# Fitting a helical minibinder to a bacterial peptidylprolyl isomerase

How can a helix settle against a surface where oily and charged side chains lie side by side? This site on a peptidylprolyl isomerase from Sutterellaceae posed that problem, with valines and aromatic rings among acidic residues on its strands and loops. Covering nonpolar groups generally helps association, whereas shutting a charge away from water without a partner is costly.

Target sequence: MPELTINKDSLVTIRVRMSDLQGNLLEETPEEGVAYLHGHADIFPKIEAALEGLKKGDKASVRLEPEDAFGEFDPDAVFVTDVEKLGDPETIVPGLVFDHVPGEANDGRHYRVTDVADGKAVLDANHPLAGWGLAFDITVLNVEDTDGKEAVGMDDTVVPSFLGFADKIIDEGDDEDDASEESPEPVTRH

Starting minibinder, 65 residues: NRIKKSLESFKKELEKIPDDEKGSIIDLLMTKFERNFNMGNASKEEKKEFKKAMREAVREIRRRR

Folding the sequences together gives this model.
């Protein structure tokens, strides 16, 4: 059979290892890989471009600058605050998320506690990989041509969030009501 | 230019930390800002300069107080 090449509406299975620019492994797919629909913004655009025209068994190495991945690190999104302003000190631990920084204007972002020490907490609204240049080593495990229609309807192919924007959502029913609770109750991250 | 902006933000948060605080939260803050330079597109020289500038800012604040 002629080997299929990757183009729009290909259902592509890839194995990916994501590393920092020093070669330290950060994330990887399972050995059987993950599937994405080519040409539908399921993965980072520059990775998608590097896979265009490849076939089963081919490999690609892609480096993304922060602006092409999870964004530049925003140093103005990092704040130090007193733990007591966030709540009961015994309950303030790394991983909690707040909808504002005490004493700062509400900018609509969510701030995660990343560090706690000396009665202080560090709040950070950056993506955990913001500012990271990232290296992706990719192996194409399979390419299938689709009708486009079924592939579009297969949005339940779960693309890992480290591969791009397709980390949309689980429709978590955070809907809204939002508005909520003006109370700064911690938001649990999953 | 990124060096200046990141250093200004670091100093702004550093000023919020009282003189009598331990260095633990300062070390954590430095590590967070240093990661920006270790993981971004900054040159080796820029990373070294940024790390040096942060250490100098800490020493300067401790001297003033």
């Amino acid at each position: 059979m002629p080997e299929l090449t990757i183009n729009k509406d290909s259902l592509v299975t890839i194995r990916v290892r994501m590393s920092d620019l020093q070669g330290n492994l950060l994330e990887e797919t399972p050995e059987e890989g993950v599937a994405y629909l080519h040409g539908h913004a399921d993965i980072f655009p520059k990775i998608e471009a590097a896979l265009e025209g490849l076939k089963k068994g081919d490999k690609a190495s892609v480096r993304l600058e922060p602006e092409d991945a999870f964004g530049e690190f925003d140093p103005d999104a990092v704040f130090v605050t007193d733990v007591e302003k966030l709540g009961d000190p015994e309950t303030i631990v790394p991983g909690l998320v707040f909808d504002h920084v005490p004493g700062e204007a509400n900018d609509g972002r969510h701030y995660r506690v990343t560090d706690v020490a000396d009665g202080k907490a560090v709040l950070d609204a950056n993506h955990p990989l913001a500012g990271w240049g990232l290296a992706f080593d990719i192996t194409v495990l399979n390419v299938e041509d689709t009708d486009g229609k079924e592939a579009v309807g297969m949005d339940d192919t779960v693309v890992p969030s480290f591969l791009g924007f397709a980390d949309k959502i689980i429709d978590e029913g955070d809907d809204e009501d939002d508005a909520s609770e003006e109370s700064p109750e911690p938001v649990t991250r999953h | 230019n990124r060096i200046k902006k990141s250093l200004e933000s670091f100093k702004k948060e550093l000023e919020k930390i009282p003189d009598d605080e331990k260095g633990s939260i300062i070390d954590l803050l430095m590590t967070k800002f240093e990661r920006n330079f270790n993981m971004g597109n900054a040159s080796k020289e820029e990373k070294k300069e940024f790390k040096k500038a942060m250490r100098e800012a800490v020493r300067e604040i401790r001297r003033r107080r």

All structures here were predicted, and every verdict on binding came from scoring their interfaces rather than from experiment. A script chose the mutations, and each design was built from and compared with the incumbent, the best design up to that point.

The binder initially used two helices and nearby loops. Helix 1 ran past the target's P75, D76 and F79, while helix 2 crossed its strands at V78, V80, T114 and V122 and continued toward W132. Mutations always refer to the binder.

## 1. K16R

With K16R in helix 1, the design ranked far worse. The lysine had formed a salt bridge with the target's E104, but the arginine version yielded no reliable binding pose. Arginine keeps the positive charge, so its broader tip or different hydrogen-bonding geometry may have been responsible.

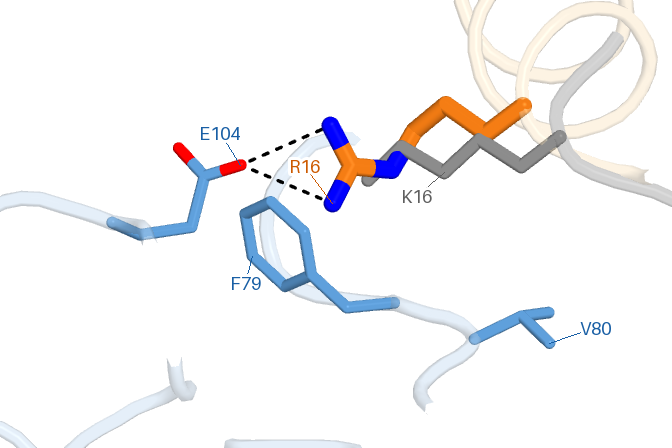
K16R near the target's F79, V80 and E104, with the old side chain gray, the new one orange and target residues blue. The close-ups each come from a single predicted structure, whose polar contacts are dashed; the description keeps to bonds found in a majority of the models.

## 2. K32S

The calculation strongly disfavored K32S in helix 2. The lysine had lain against the target's V78, T114, V122 and D124, hydrogen-bonding to T114 and pairing its charge with D124. With serine, the binder could not be placed with confidence. Such a short side chain probably could neither cover the valines nor reach the aspartate.

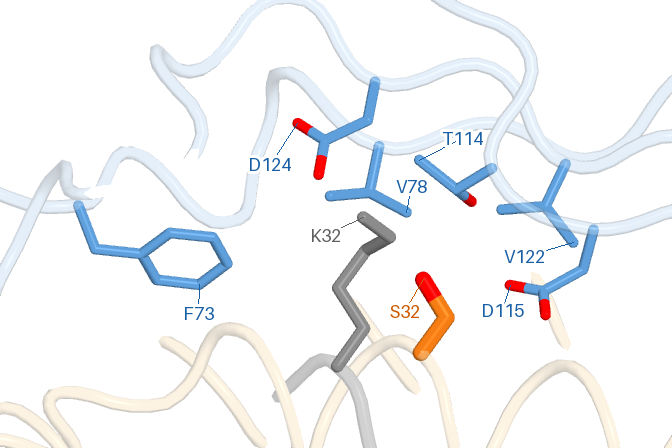
K32S with the target's V78, T114, V122 and D124.

## 3. L28A

L28A in helix 2 was expected to give a stronger binder and became the incumbent. Alanine still touched the target's D115, as leucine had. The binder's I25 exchanged its side-chain contact with D118 for one with D115, I17 met V80, and K16 gained a backbone hydrogen bond to K120. Removing a bulky, oily group beside an aspartate may have let the helix settle more comfortably.

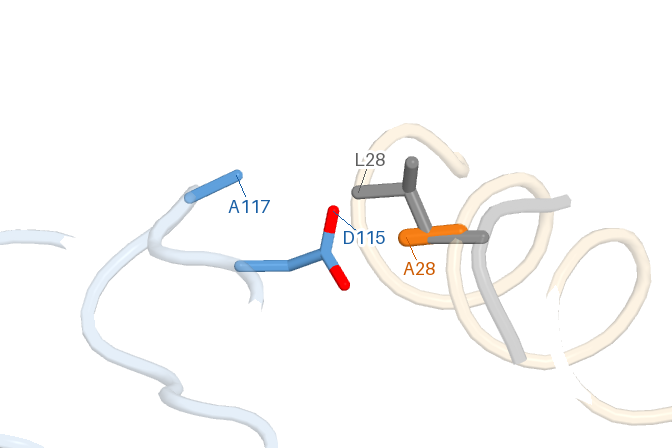
L28A beside the target's D115 and A117.

## 4. K32F

The predicted effect of K32F was strongly negative. Lysine's nonpolar contacts and its bonds to the target's T114 and D124 gave way to a model with no dependable pose. Phenylalanine offers plenty of nonpolar surface, but it would leave D124 without a polar partner, a plausible reason for the result.

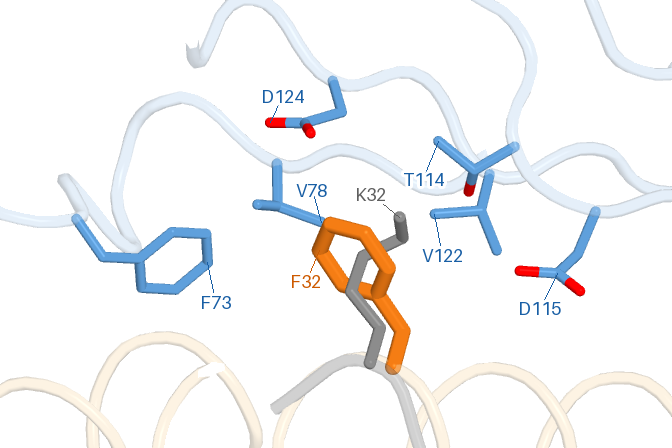
K32F with the target's V78, T114, V122 and D124.

## 5. I25L and A28F

Together, I25L and A28F in helix 2 were far inferior by the score. I25 had nestled among the target's D115, A117, K120 and V122, with A28 against D115. The docking of the double mutant was unresolved. A large ring at position 28 might have undone the benefit of alanine, but the altered branching at position 25 could also have mattered.

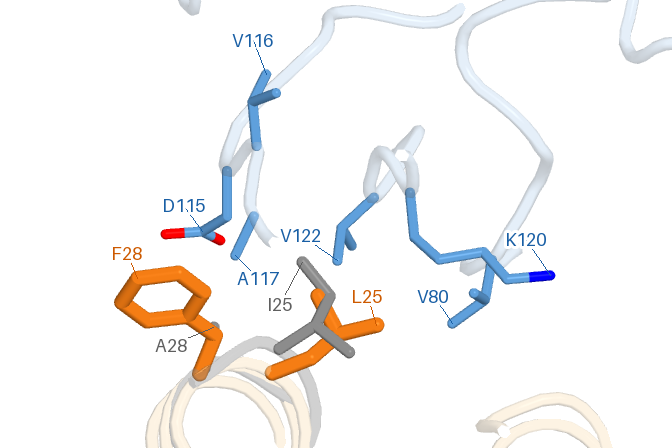
I25L and A28F near the target's D115, A117, K120 and V122.

## 6. K32H

K32H ranked better and was carried forward. Histidine kept lysine's contacts with the target's V78, T114 and D124, replacing the salt bridge to D124 with a hydrogen bond. It gave up V122 and the hydrogen bond to T114. Nearby, the binder's L29 picked up V122, I25 shifted from D115 and V122 back to D118, and K16 lost its bond to K120.

Lysine and histidine both combine reach with a nitrogen that can bond to aspartate, which may explain why they were accommodated and serine and phenylalanine were not.

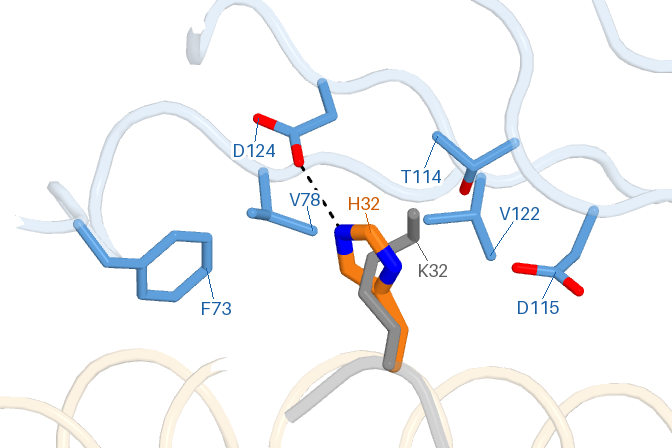
K32H with the target's V78, T114, V122 and D124.

## 7. E13D

A much weaker binder was predicted for E13D in helix 1. Glutamate had rested on the target's F79 and hydrogen-bonded to the backbone of V80. Aspartate only grazed P75, V78 and F79, and the bond was gone. With the charge unchanged, the likely cause was a side chain one carbon too short.

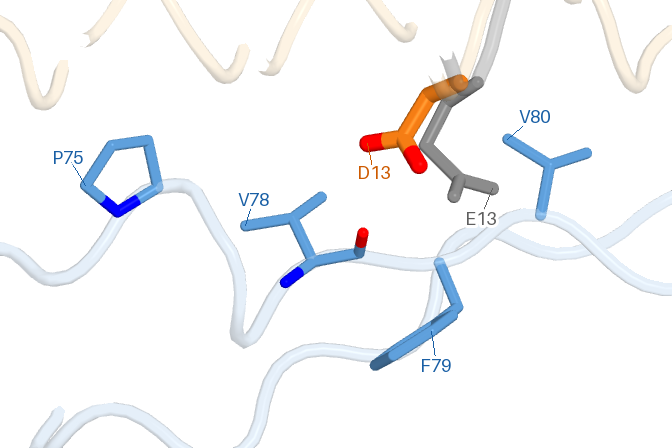
E13D near the target's P75, V78, F79 and V80.

## 8. K5V and G40E

The pairing of K5V in helix 1 with G40E in the loop after helix 2 was disfavored. In the incumbent, K5 leaned on the target's P75, and G40 made a backbone-to-backbone hydrogen bond with G131. Valine scarcely reached P75, glutamate merely brushed F73 and G131, and the binder's R35 left W132. Glycine's flexibility may have permitted that backbone bond, although neither mutation was tested alone.

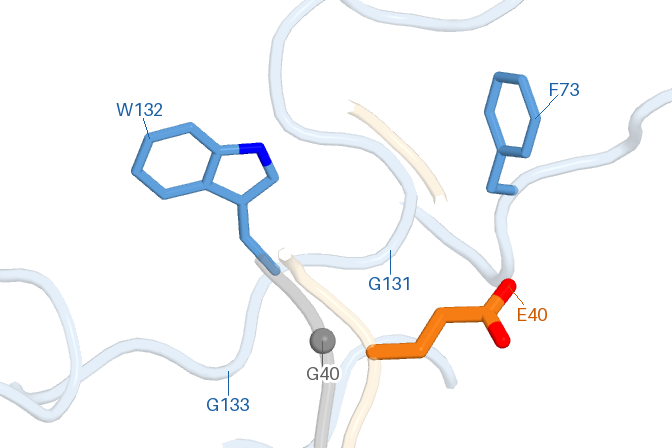
G40E near the target's F73, G131, W132 and G133.

## 9. K12A and E21L

The design carrying K12A in helix 1 and E21L in the following loop ranked worse. Position 12 had no lasting contact with the target before or after. E21 had sat near the like-charged D118 of the target, and leucine removed that pairing without adding a steady contact. Relieving repulsion would ordinarily help, so the contacts did not explain this outcome.

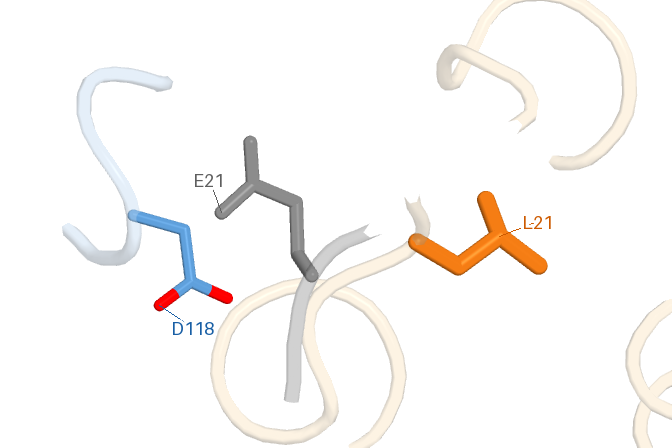
E21L and the target's D118.

## 10. L29V

L29V in helix 2 had a large negative predicted effect. Leucine had fitted against the target's V80 and V122, both of which valine hardly reached. A new contact between the binder's P18 and the target's K120 did not compensate. This nonpolar patch apparently needed length as well as oiliness.

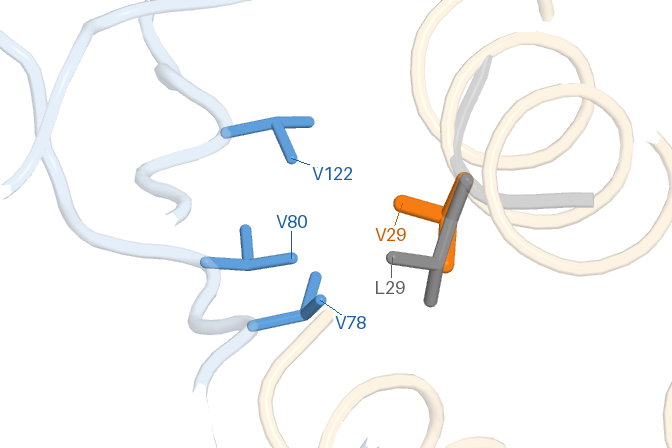
L29V facing the target's V78, V80 and V122.

## 11. K5F

K5F proved inferior by the score. Lysine had lain along the target's P75, whereas phenylalanine made only glancing contact. Aromatic rings often stack well on proline, but this one did not do so in the model.

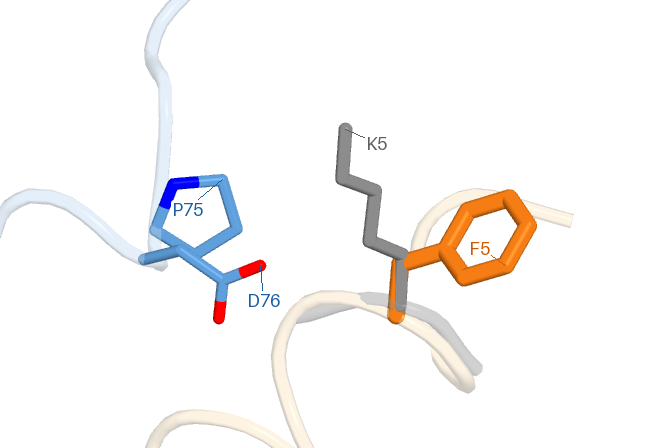
K5F beside the target's P75 and D76.

## 12. K5Q

K5Q left the ranking essentially unchanged, and the incumbent kept its lysine. Glutamine preserved the contact with the target's P75. A positive charge therefore seemed dispensable here, despite the target's nearby aspartates.

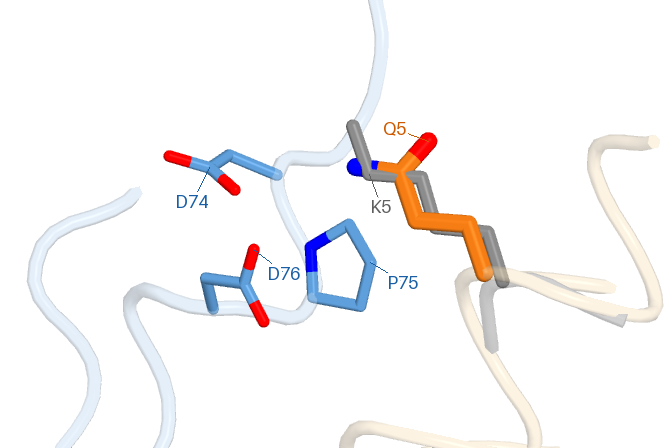
K5Q beside the target's D74, P75 and D76.

## 13. N36E

N36E in helix 2 was expected to bind much more weakly. Glutamate touched the target's F73 as asparagine had, and the binder's H32 gained a hydrogen bond to T114. However, K5 came away from P75, and both R35 and M39 lost W132. A longer, negatively charged side chain beside the F73 ring may have unsettled the wider pose.

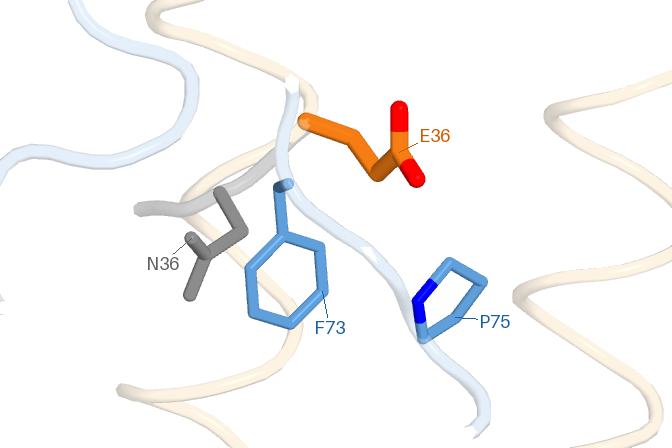
N36E near the target's F73 and P75, with the old binder superimposed on the new pose.

## 14. S6W and E13Q

The calculation favored S6W with E13Q, both in helix 1, and the pair entered the incumbent. Serine had touched the target's P75, while tryptophan spanned P75 and F73. Glutamine retained glutamate's contact with F79 and hydrogen bond to the V80 backbone, and added V78. The binder's S9 also settled against D76.

Tryptophan could cover more nonpolar surface, and glutamine offered glutamate's reach without its charge. Either or both could have produced the gain.

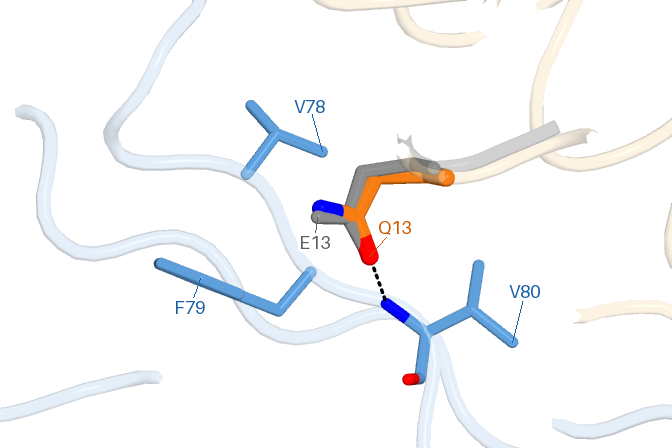
E13Q beside the target's V78, F79 and V80.

## 15. S24R and I25T

S24R and I25T in helix 2 had a neutral predicted effect and were not retained. Arginine added contact and a salt bridge with the target's D118. Threonine stayed against K120 but traded isoleucine's snug fit on A117 and D118 for a hydrogen bond to the A117 backbone. Both positions kept their backbone bonds to D118. Elsewhere, the binder's I17 gained V80 and L29 lost V122. Polar gains may simply have balanced nonpolar losses.

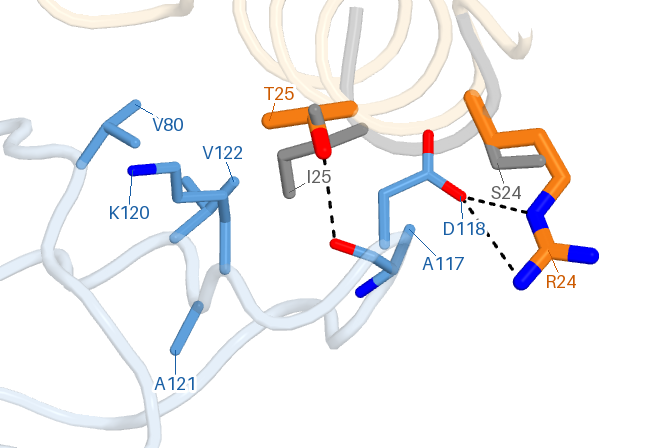
I25T and S24R near the target's A117, D118, K120 and V122.

## 16. L29F and N36V

Combining L29F and N36V in helix 2 made the design rank worse. Phenylalanine touched the target's V78 and V80, where leucine had bridged V80 and V122. Valine kept asparagine's contact with F73. The binder's I17 gained V80, while Q13 lost V78. The ring may have matched the valine patch less well, but its effect could not be separated from that of N36V.

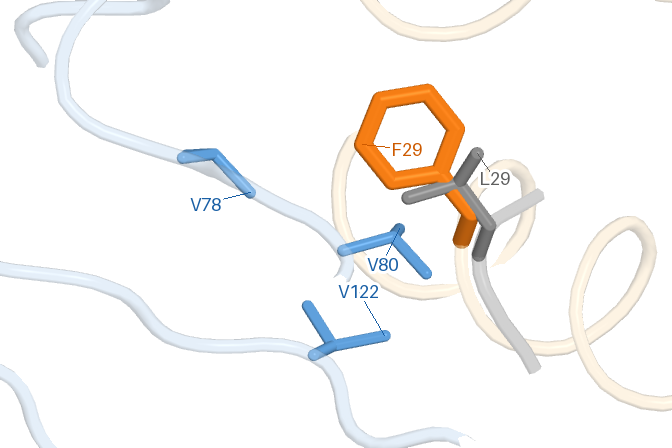
L29F facing the target's V78, V80 and V122.

## 17. K5L and P18A

K5L with P18A, in the loop after helix 1, scored about level with the incumbent, which stayed in place. Leucine had only a faint contact with the target's P75, where lysine had rested, and alanine lost proline's marginal contact with K120. Since the hold on P75 loosened here without an evident penalty, that loosening alone was an incomplete explanation for the K5F result.

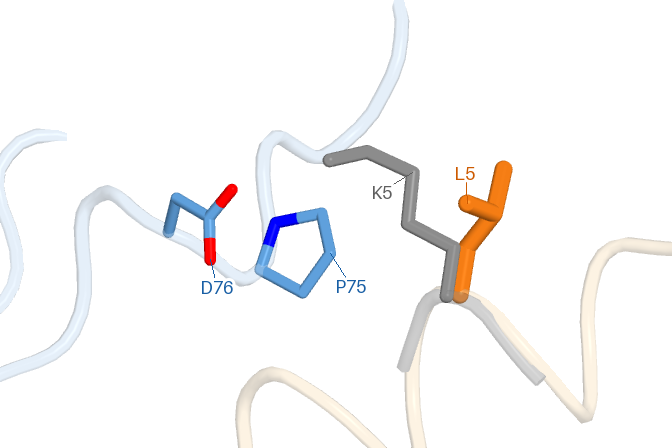
K5L beside the target's P75 and D76.

## What the predictions favored at this site

The best design was design 14, carrying S6W, E13Q, L28A and K32H. It ranked far better than the starting binder and had a confidently predicted interface.

Final sequence: NRIKKWLESFKKQLEKIPDDEKGSIIDALMTHFERNFNMGNASKEEKKEFKKAMREAVREIRRRR

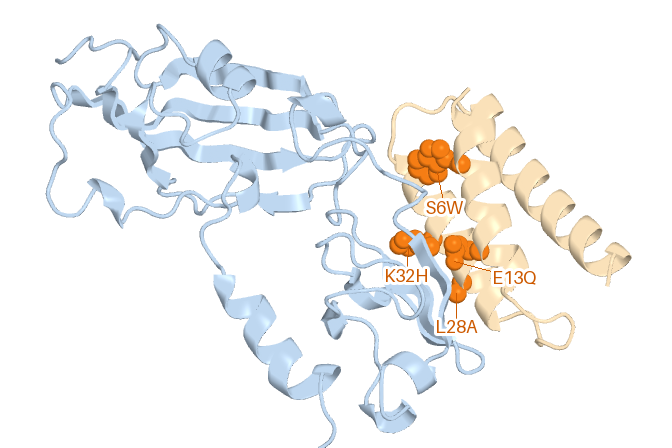
The final complex, with the target pale blue, the binder pale orange and side chains that differ from the start shown as orange spheres.

On helix 2, the predictions favored a side chain at position 32 that could lie against the target's V78 and bond to D124, with histidine ahead of lysine. Position 29 preferred leucine's reach toward V80 and V122, and position 28 preferred small alanine beside D115. Around this core, the binder's I25 covered A117 and K120, F33 met P75 and V78, N36 touched F73, and R35 and M39 rested on W132.

On helix 1, the calculation favored a polar side chain at position 13 long enough to bond to the target's V80 backbone. Glutamine there did best in company with tryptophan at position 6, over F73 and P75. Lysine remained the choice at position 16, opposite E104, while position 5 accepted lysine or glutamine.

The predictions argued against shortening positions 13 or 29, and against serine or phenylalanine at 32, phenylalanine at 5, arginine at 16 and glutamate at 36. Bulk at 28 and replacement of G40 also warranted caution, though A28F and G40E were tested only alongside other mutations. Even conservative substitutions could be costly in the models, which suggested that this surface demanded the right reach and shape as much as the right charge.